# Fitting an antibody to a loop on integration host factor

A short loop between two helices presents a mixed chemical surface: rings that can be buried, backbone groups that need hydrogen bonds, and charges that are comfortable in water. An antibody has to cover that surface while making up for the water it displaces. Here the loop belongs to integration host factor subunit beta from Rhodopseudomonas palustris. All structures and binding effects described here are predictions, not measurements.

The target sequence: MIKSELVQRIAEHNPHLYQRDVENIVNAILDEIVDALARGDRVELRGFGAFSVKHRPARAGRNPRTGAHVPVDQKSVPFFKTGKEMRERLNREPGNTDTGA

The starting antibody Fv: VH: QVQLQQSGPRLVRPSQTLSLTCAISGDSVSNKSVFWSWIRQSPSRGLEWLGRTILYGKVYNDYAVSVKSRITVNPDTSRNQFTLQLNSVTPEDTALYYCARTNRGSSDGLEGAFEYWGQGTLVTVSS VL: QSALTQPASVSGSPGQSITISCTGTSSDVRYFKYVNWYQQHPDKAPKVLLYENSKRPSGVSSRFSGSKSGNTASLTISGLQAEDQADYHCSSKANLTEQVFGGGTKLTVL

In silico complex, binder last:
Amino acid sequence: MIKSELVQRIAEHNPHLYQRDVENIVNAILDEIVDALARGDRVELRGFGAFSVKHRPARAGRNPRTGAHVPVDQKSVPFFKTGKEMRERLNREPGNTDTGA
Amino acid sequence: QVQLQQSGPRLVRPSQTLSLTCAISGDSVSNKSVFWSWIRQSPSRGLEWLGRTILYGKVYNDYAVSVKSRITVNPDTSRNQFTLQLNSVTPEDTALYYCARTNRGSSDGLEGAFEYWGQGTLVTVSS
Amino acid sequence: QSALTQPASVSGSPGQSITISCTGTSSDVRYFKYVNWYQQHPDKAPKVLLYENSKRPSGVSSRFSGSKSGNTASLTISGLQAEDQADYHCSSKANLTEQVFGGGTKLTVL
Repeated sequence: MIKSELVQRIAEHNPHLYQRDVENIVNAILDEIVDALARGDRVELRGFGAFSVKHRPARAGRNPRTGAHVPVDQKSVPFFKTGKEMRERLNREPGNTDTGA
Repeated sequence: QVQLQQSGPRLVRPSQTLSLTCAISGDSVSNKSVFWSWIRQSPSRGLEWLGRTILYGKVYNDYAVSVKSRITVNPDTSRNQFTLQLNSVTPEDTALYYCARTNRGSSDGLEGAFEYWGQGTLVTVSS
Repeated sequence: QSALTQPASVSGSPGQSITISCTGTSSDVRYFKYVNWYQQHPDKAPKVLLYENSKRPSGVSSRFSGSKSGNTASLTISGLQAEDQADYHCSSKANLTEQVFGGGTKLTVL
């Protein structure tokens, strides 16, 4: 599913909104998450999961002030950790009798 | 061509209900891609959006806060029209009333603009 | 009361350019993002002139142009002509569903 398909599905469930407003809301949510991660902040969404940034040392370098060997933090990568509810839903086996609901 | 033809009484007494009808040709009131709106115009307040309806599986309505307690907009698929009812009118409700259509989706043209208008109905509220 | 402020009147001579402003009063600029403009001649319904701040529908002269900066949208009419004498209205959203109009501007062509 691509973003335009997501926007269309949300708009179909919210006929009282203009399609451009649905698209603007989706973009705003994504942009807020990106902006928070770019600041080094964490984004926690109850019932969904959490976004954070992990810093990975590239290789040893030298501190220009002290000459000491230090990990050079040359990589920042996004990291997502699922909440409990999402993990349970993703690991539910097809045909499980408890999913009769 | 889409055309909107208005009808209804032009004189209403205070405390009564103002009722107007907008008949649609060249489109369907059940068109899922458009909103059907009522707008009024007076010298003291200019153009004033009152509310709208859309049929999308069921009826969805949105109303201006200023009239929300008194207004109802209903689509009628059997007659291909939509109506305005404004309860408990006062002389301040005297205005030229318009019905209008807007596109809901951007791929269908002028999204968010009132592209088609009825001819207008001047309604006077006085005793 | 209008939530959008327009000058009550403007005037110009044939061939000149004039600008009509539309200023939002809300602190929430998210709803003053897309402004539409309407031209209304006497005894006629309004007609869409511009939508989404600056876009022209088919059949609208390129003499009409629009812009928006911060909380103010502008309609500019270049090469003013006698038939441009009309009322001009701006509109935008007040919230996710509600629309509001400016008070209108009467343009007189001298």

Antibody residues are marked heavy or light and numbered sequentially along each chain. Each design modifies the baseline, the best sequence so far.

## Light Q99H

The starting antibody has no reliable placement on the target, so light Gln99 in CDR-L3 has no assignable contacts. What does histidine do in its place?

The edit is predicted to boost binding and becomes the baseline. Light His99 lies against target Tyr18 and hydrogen bonds to it. A compact polar ring plausibly suits both the tyrosine's aromatic surface and its hydroxyl.

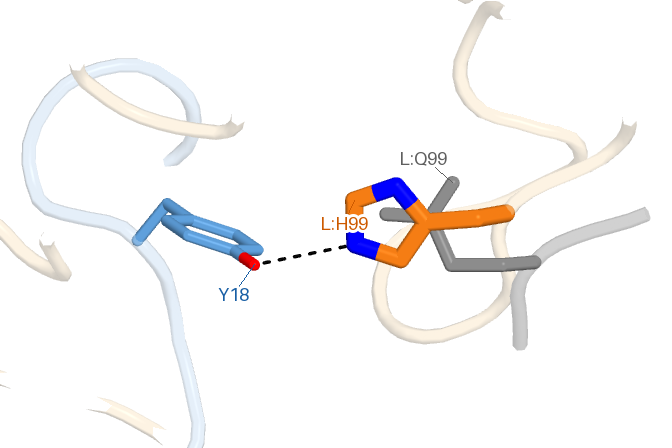
Light Q99H beside target Tyr18, with the old side chain in gray, the new one in orange and the target in blue. Throughout, dashed lines are the polar contacts of just the one model drawn; the description keeps to bonds found in a majority of the models.

## Light H99Y

Can tyrosine, another polar ring, take over the packing and hydrogen bond between light His99 and target Tyr18?

This design is far inferior by the score, and histidine stays. The complex can no longer be modelled with confidence, perhaps because the longer side chain does not fit.

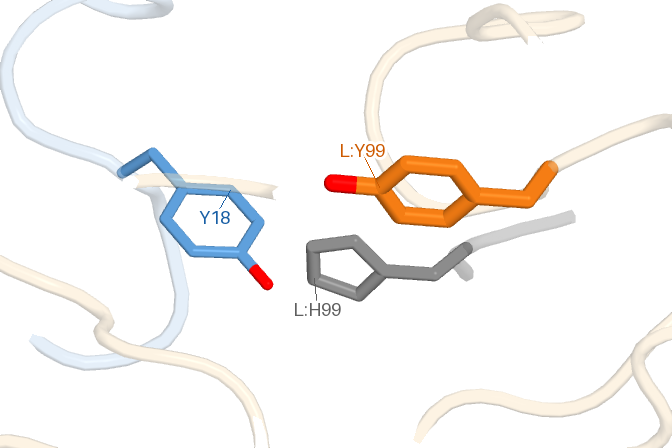
Light H99Y with target Tyr18.

## Heavy Y60W, light E52Y and light K93V

Heavy Tyr60 rests on target Pro15 and His16, and light Glu52 forms a salt bridge with target Arg20. Light Lys93 touches target Tyr18 and pairs with Asp21. What if they become tryptophan, tyrosine and valine, respectively?

Predicted binding hardly moves, so the baseline stands. Heavy Trp60 covers the same residues, light Tyr52 packs and hydrogen bonds with target Arg20, and light Val93 only grazes its neighbors. Both salt bridges vanish, though a new one between heavy Glu111 and target Arg20 may compensate.

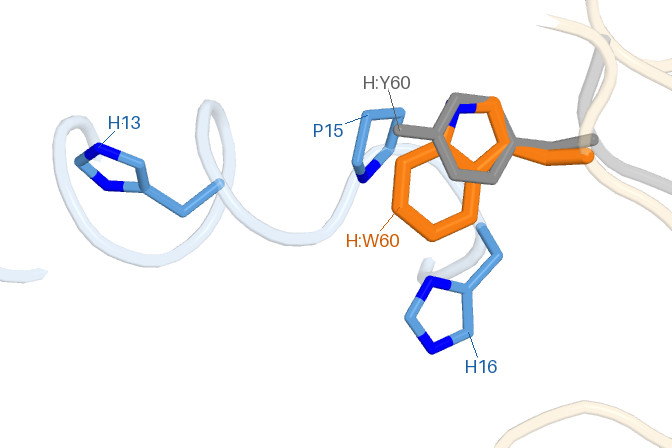
Heavy Y60W near target His13, Pro15 and His16.

## Heavy R104K

Heavy Arg104 in CDR-H3 hydrogen bonds to the target backbone at Ala11, Asn14, Pro15 and Leu17. How does lysine compare?

The two score about the same, and arginine is retained. Lysine loses those bonds but keeps the packing on target Pro15 and a main-chain bond to Gln19. Positive charge near the carbonyls at the helix end may matter more than exact bond geometry.

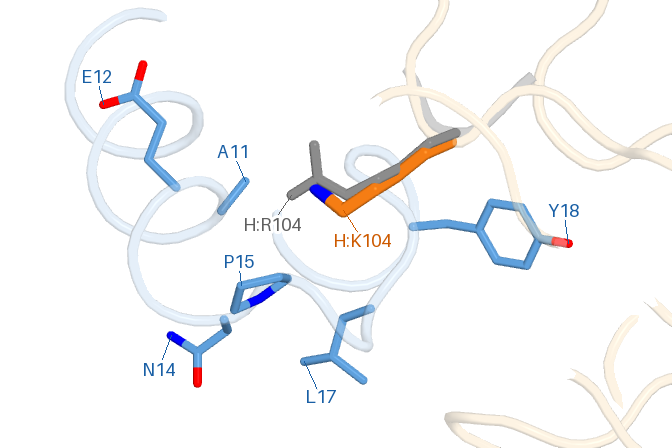
Heavy R104K among target Ala11, Asn14, Pro15 and Leu17.

## Heavy F35S and light Y34W

Heavy Phe35 in CDR-H1 spans target His16, Leu17 and Tyr18, while light Tyr34 in CDR-L1 leans on target Arg20. What follows from shrinking the first to serine and enlarging the second to tryptophan?

The pair is predicted to diminish binding sharply and is dropped. No dependable binding arrangement remains. Lost aromatic cover over the loop or crowding by tryptophan could be responsible.

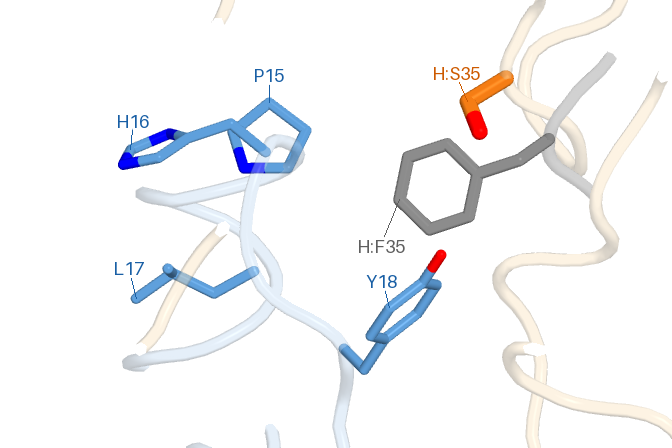
Heavy F35S with target Pro15, His16, Leu17 and Tyr18.

## Heavy T102D and light K93H

Heavy Thr102 in CDR-H3 touches and hydrogen bonds to target Tyr18, which light Lys93 also contacts while pairing with target Asp21. How do aspartate and histidine fare in their respective places?

The score is essentially level, and neither edit is kept. Heavy Asp102 reproduces threonine's contacts, and light His93 stays against target Tyr18 without the salt bridge. That charge pair again looks dispensable.

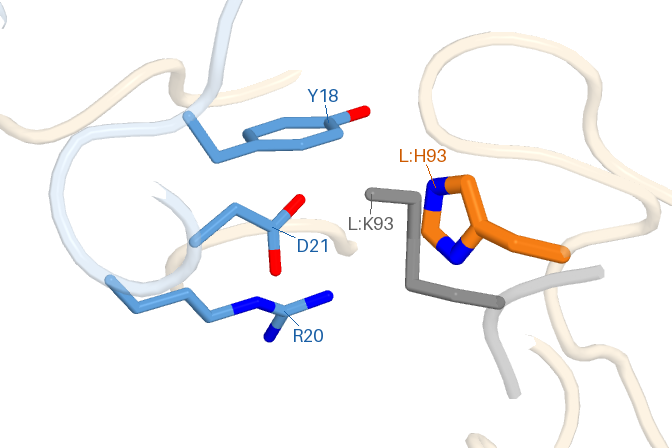
Light K93H beside target Tyr18, Arg20 and Asp21.

## Heavy R104K and light K93L

What happens when lysine replaces heavy Arg104 on the target loop's backbone, and leucine replaces light Lys93 beside target Tyr18 and Asp21?

Little change in binding is predicted, leaving the baseline as it is. Heavy Lys104 again lacks arginine's side-chain bonds, and light Leu93 packs only against target Tyr18. The missing salt bridge may have been worth little more than the cost of removing water from its charges.

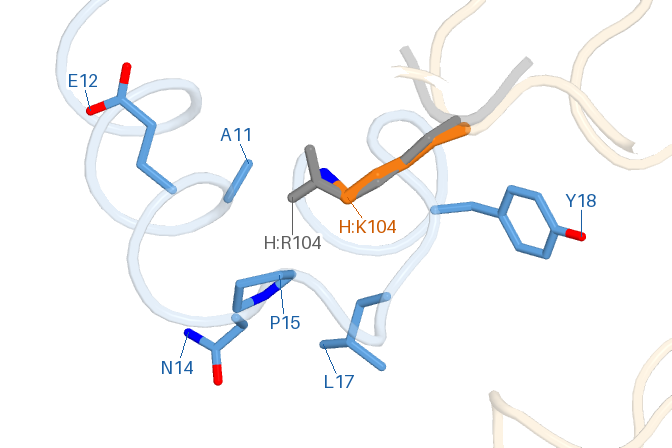
Heavy R104K with target Ala11, Asn14, Pro15 and Leu17.

## Heavy G105Y, light F32M and light K93Q

Heavy Gly105 only brushes target Gln19, light Phe32 has no consistent target partner, and light Lys93 meets target Tyr18 and Asp21. What do tyrosine, methionine and glutamine bring, in that order?

The trio is superior by the score and becomes the baseline. Heavy Tyr105 packs against target Gln19, while light Gln93 keeps the Tyr18 contact and hydrogen bonds to target Arg20 and Asp21. A neutral amide both donates and accepts, which may suit these adjacent opposite charges.

Light Met32 stays off the target, but heavy Phe35 and Ile54 now reach target Pro15. No single edit can claim the gain.

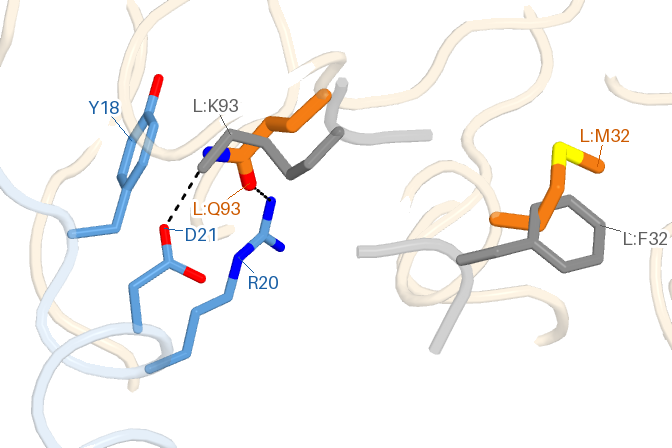
Light K93Q and light F32M with target Tyr18, Arg20 and Asp21.

## Heavy R104S and light Q93Y

Heavy Arg104 now bonds to the target backbone at Ala11, Pro15 and Leu17, and light Gln93 engages target Tyr18, Arg20 and Asp21. What if the first becomes serine and the second tyrosine?

Predicted binding diminishes greatly, and both edits are discarded. Light Tyr93 preserves glutamine's hydrogen bonds and adds packing, but heavy Ser104 scarcely reaches the target. Losing the long, positive side chain is the likelier cause, although this pair does not isolate it.

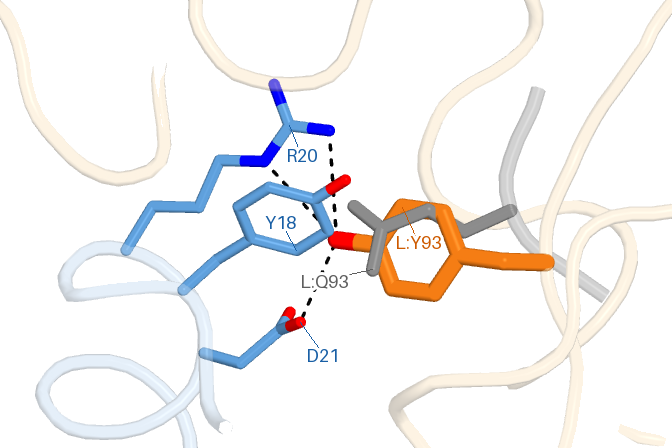
Light Q93Y next to target Tyr18, Arg20 and Asp21.

## Heavy Y56A, T102E and Y105D

Heavy Tyr56 in CDR-H2 covers target Glu12 and Pro15, heavy Thr102 bonds to target Tyr18, and heavy Tyr105 rests on target Gln19. How does the site respond to alanine, glutamate and aspartate, respectively?

The design is inferior by the score and is set aside. Heavy Ala56 retains only Pro15, while both acids keep their predecessors' partners. Heavy Phe35 slips off target Pro15 and Leu17, and heavy Ser106 loses a backbone bond to target Gln19. Partly burying two new negative charges may unsettle CDR-H3.

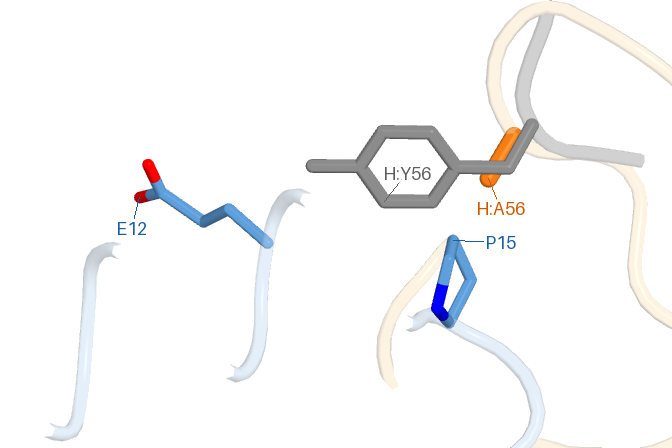
Heavy Y56A with target Glu12 and Pro15.

## Heavy N103V and E111V

Heavy Asn103 skims target Tyr18. Heavy Glu111 lies against target Tyr18 and Arg20 and bonds to the backbone of Gln19 and Arg20. What does valine do at both positions?

The result is a near tie, so the baseline holds. Heavy Val103 remains peripheral, and heavy Val111 keeps the packing and its own backbone bond to target Arg20. The carboxylate's bonds apparently add little on balance.

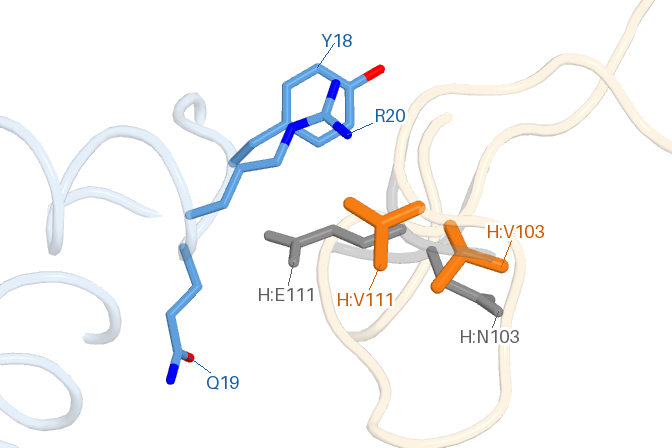
Heavy E111V and N103V near target Tyr18, Gln19 and Arg20.

## Heavy Y56A and light Y31I

Heavy Tyr56 contacts target Glu12 and Pro15, whereas light Tyr31 in CDR-L1 makes no lasting target contact. What comes of changing the first to alanine and the second to isoleucine?

Together they are predicted to boost binding, and both enter the baseline. Heavy Ala56 still touches target Pro15, and light Ile31 finds no steady partner. The contacts do not explain the gain. It does suggest that the acids were the trouble in the earlier design containing heavy Y56A.

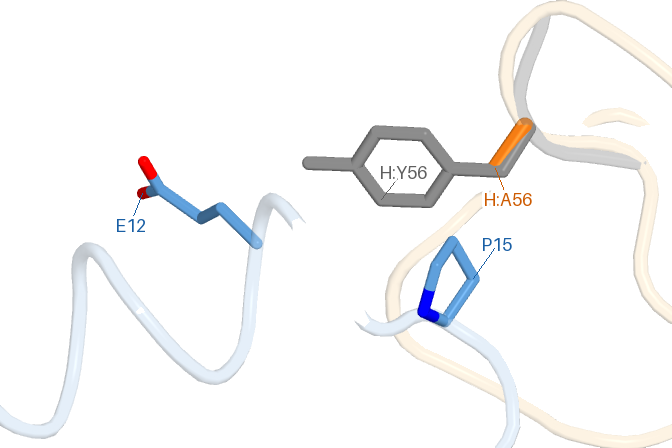
Heavy Y56A beside target Glu12 and Pro15.

## Heavy R104K

In this baseline, heavy Arg104 bonds to the target backbone at Ala11, Asn14, Pro15 and Leu17. How does lysine behave here?

Once more the score is about the same, and arginine stays. This time lysine makes all those bonds. Its similar showing with and without them supports the idea that charge and reach are what count.

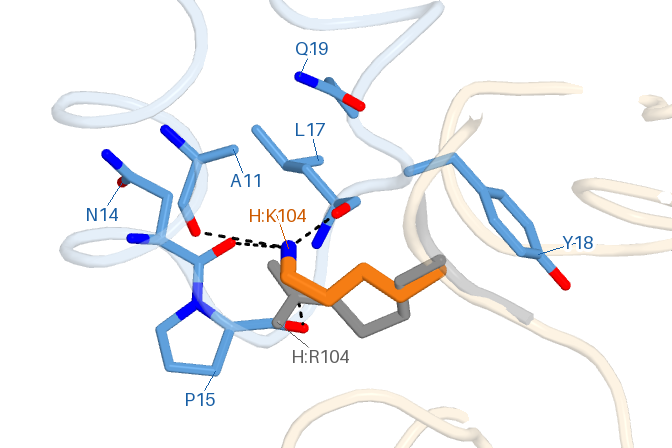
Heavy R104K with target Ala11, Asn14, Pro15, Leu17 and Gln19.

## Heavy R104W

Tryptophan also has a hydrogen bond donor on a large side chain. Can it stand in for heavy Arg104 against the same target backbone?

By the score it is far inferior, and it is not kept. Heavy Trp104 packs against target Ala11 and Pro15 and bonds to the backbone of Pro15 and Leu17, but the main-chain bond to Gln19 disappears. Heavy Phe35 and Ile54 also lose packing. A rigid, neutral ring seems a poor match for this cluster of carbonyls.

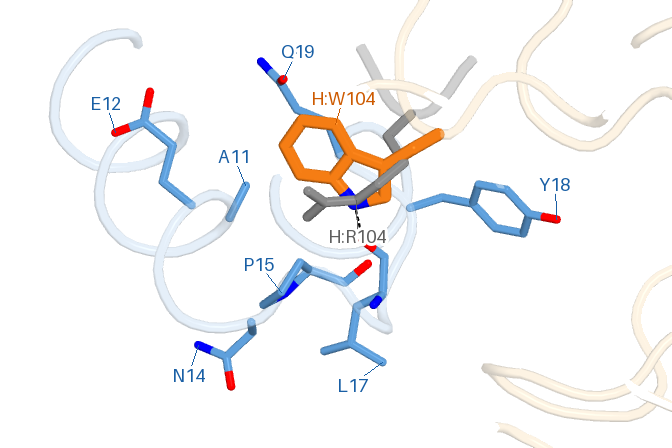
Heavy R104W among target Ala11, Asn14, Pro15, Leu17 and Gln19.

## Heavy F35L and T102Y

Heavy Phe35 covers the target from Pro15 through Tyr18, and heavy Thr102 packs and bonds with target Tyr18. What if leucine replaces the first and tyrosine the second?

These edits are predicted to diminish binding severely, and the baseline is unchanged. The antibody loses any convincing placement. Leucine may cover the loop less well, or the new tyrosine may crowd target Tyr18.

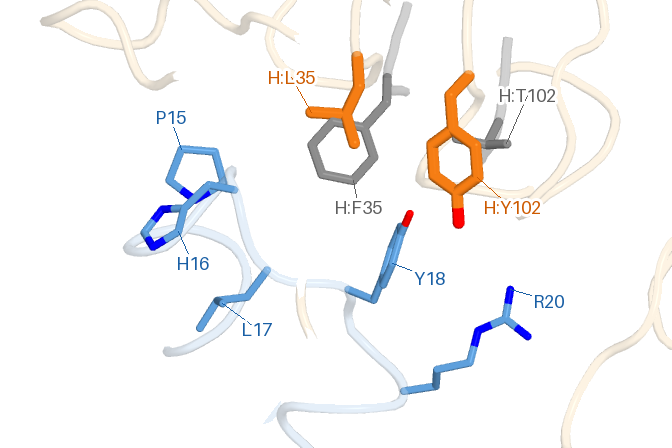
Heavy F35L and T102Y with target Pro15, His16, Leu17, Tyr18 and Arg20.

## What this target asks of a binder

The best design carries heavy Y56A and G105Y with light Y31I, F32M, K93Q and Q99H. It is far superior to the start by the score, and its interface is predicted with moderate confidence.

Its sequence: VH: QVQLQQSGPRLVRPSQTLSLTCAISGDSVSNKSVFWSWIRQSPSRGLEWLGRTILAGKVYNDYAVSVKSRITVNPDTSRNQFTLQLNSVTPEDTALYYCARTNRYSSDGLEGAFEYWGQGTLVTVSS VL: QSALTQPASVSGSPGQSITISCTGTSSDVRIMKYVNWYQQHPDKAPKVLLYENSKRPSGVSSRFSGSKSGNTASLTISGLQAEDQADYHCSSQANLTEHVFGGGTKLTVL

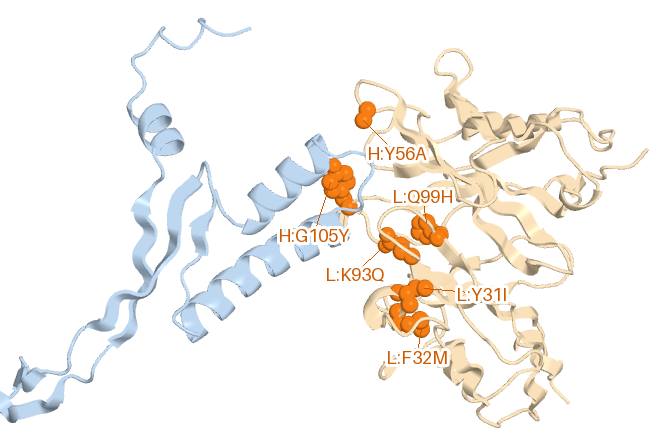
The final complex, with the target in pale blue, the antibody in pale orange and side chains that differ from the start as orange spheres.

The predictions favor surrounding target Tyr18 with compact hydrogen bonding partners, as heavy Thr102 and light His99 do. That histidine is the only gain traced to a single edit. They also favor a long, positive side chain at heavy 104, either arginine or lysine, facing the target's backbone carbonyls.

In the preferred model, heavy Phe35 lays an aromatic face across the loop, heavy Ile54, Ala56 and Tyr60 gather around target Pro15, and heavy Tyr105 covers target Gln19. Light Gln93 links target Arg20 and Asp21, while light Tyr34, light Glu52 and heavy Glu111 also meet Arg20. Individual salt bridges on this side appear replaceable.

The predictions argue most directly against tyrosine at light 99 and tryptophan at heavy 104. With less certainty, because those edits come in groups, they also discourage shrinking heavy 35 or 104, enlarging heavy 102 or light 34 to a bulkier aromatic, and placing acids at both heavy 102 and 105.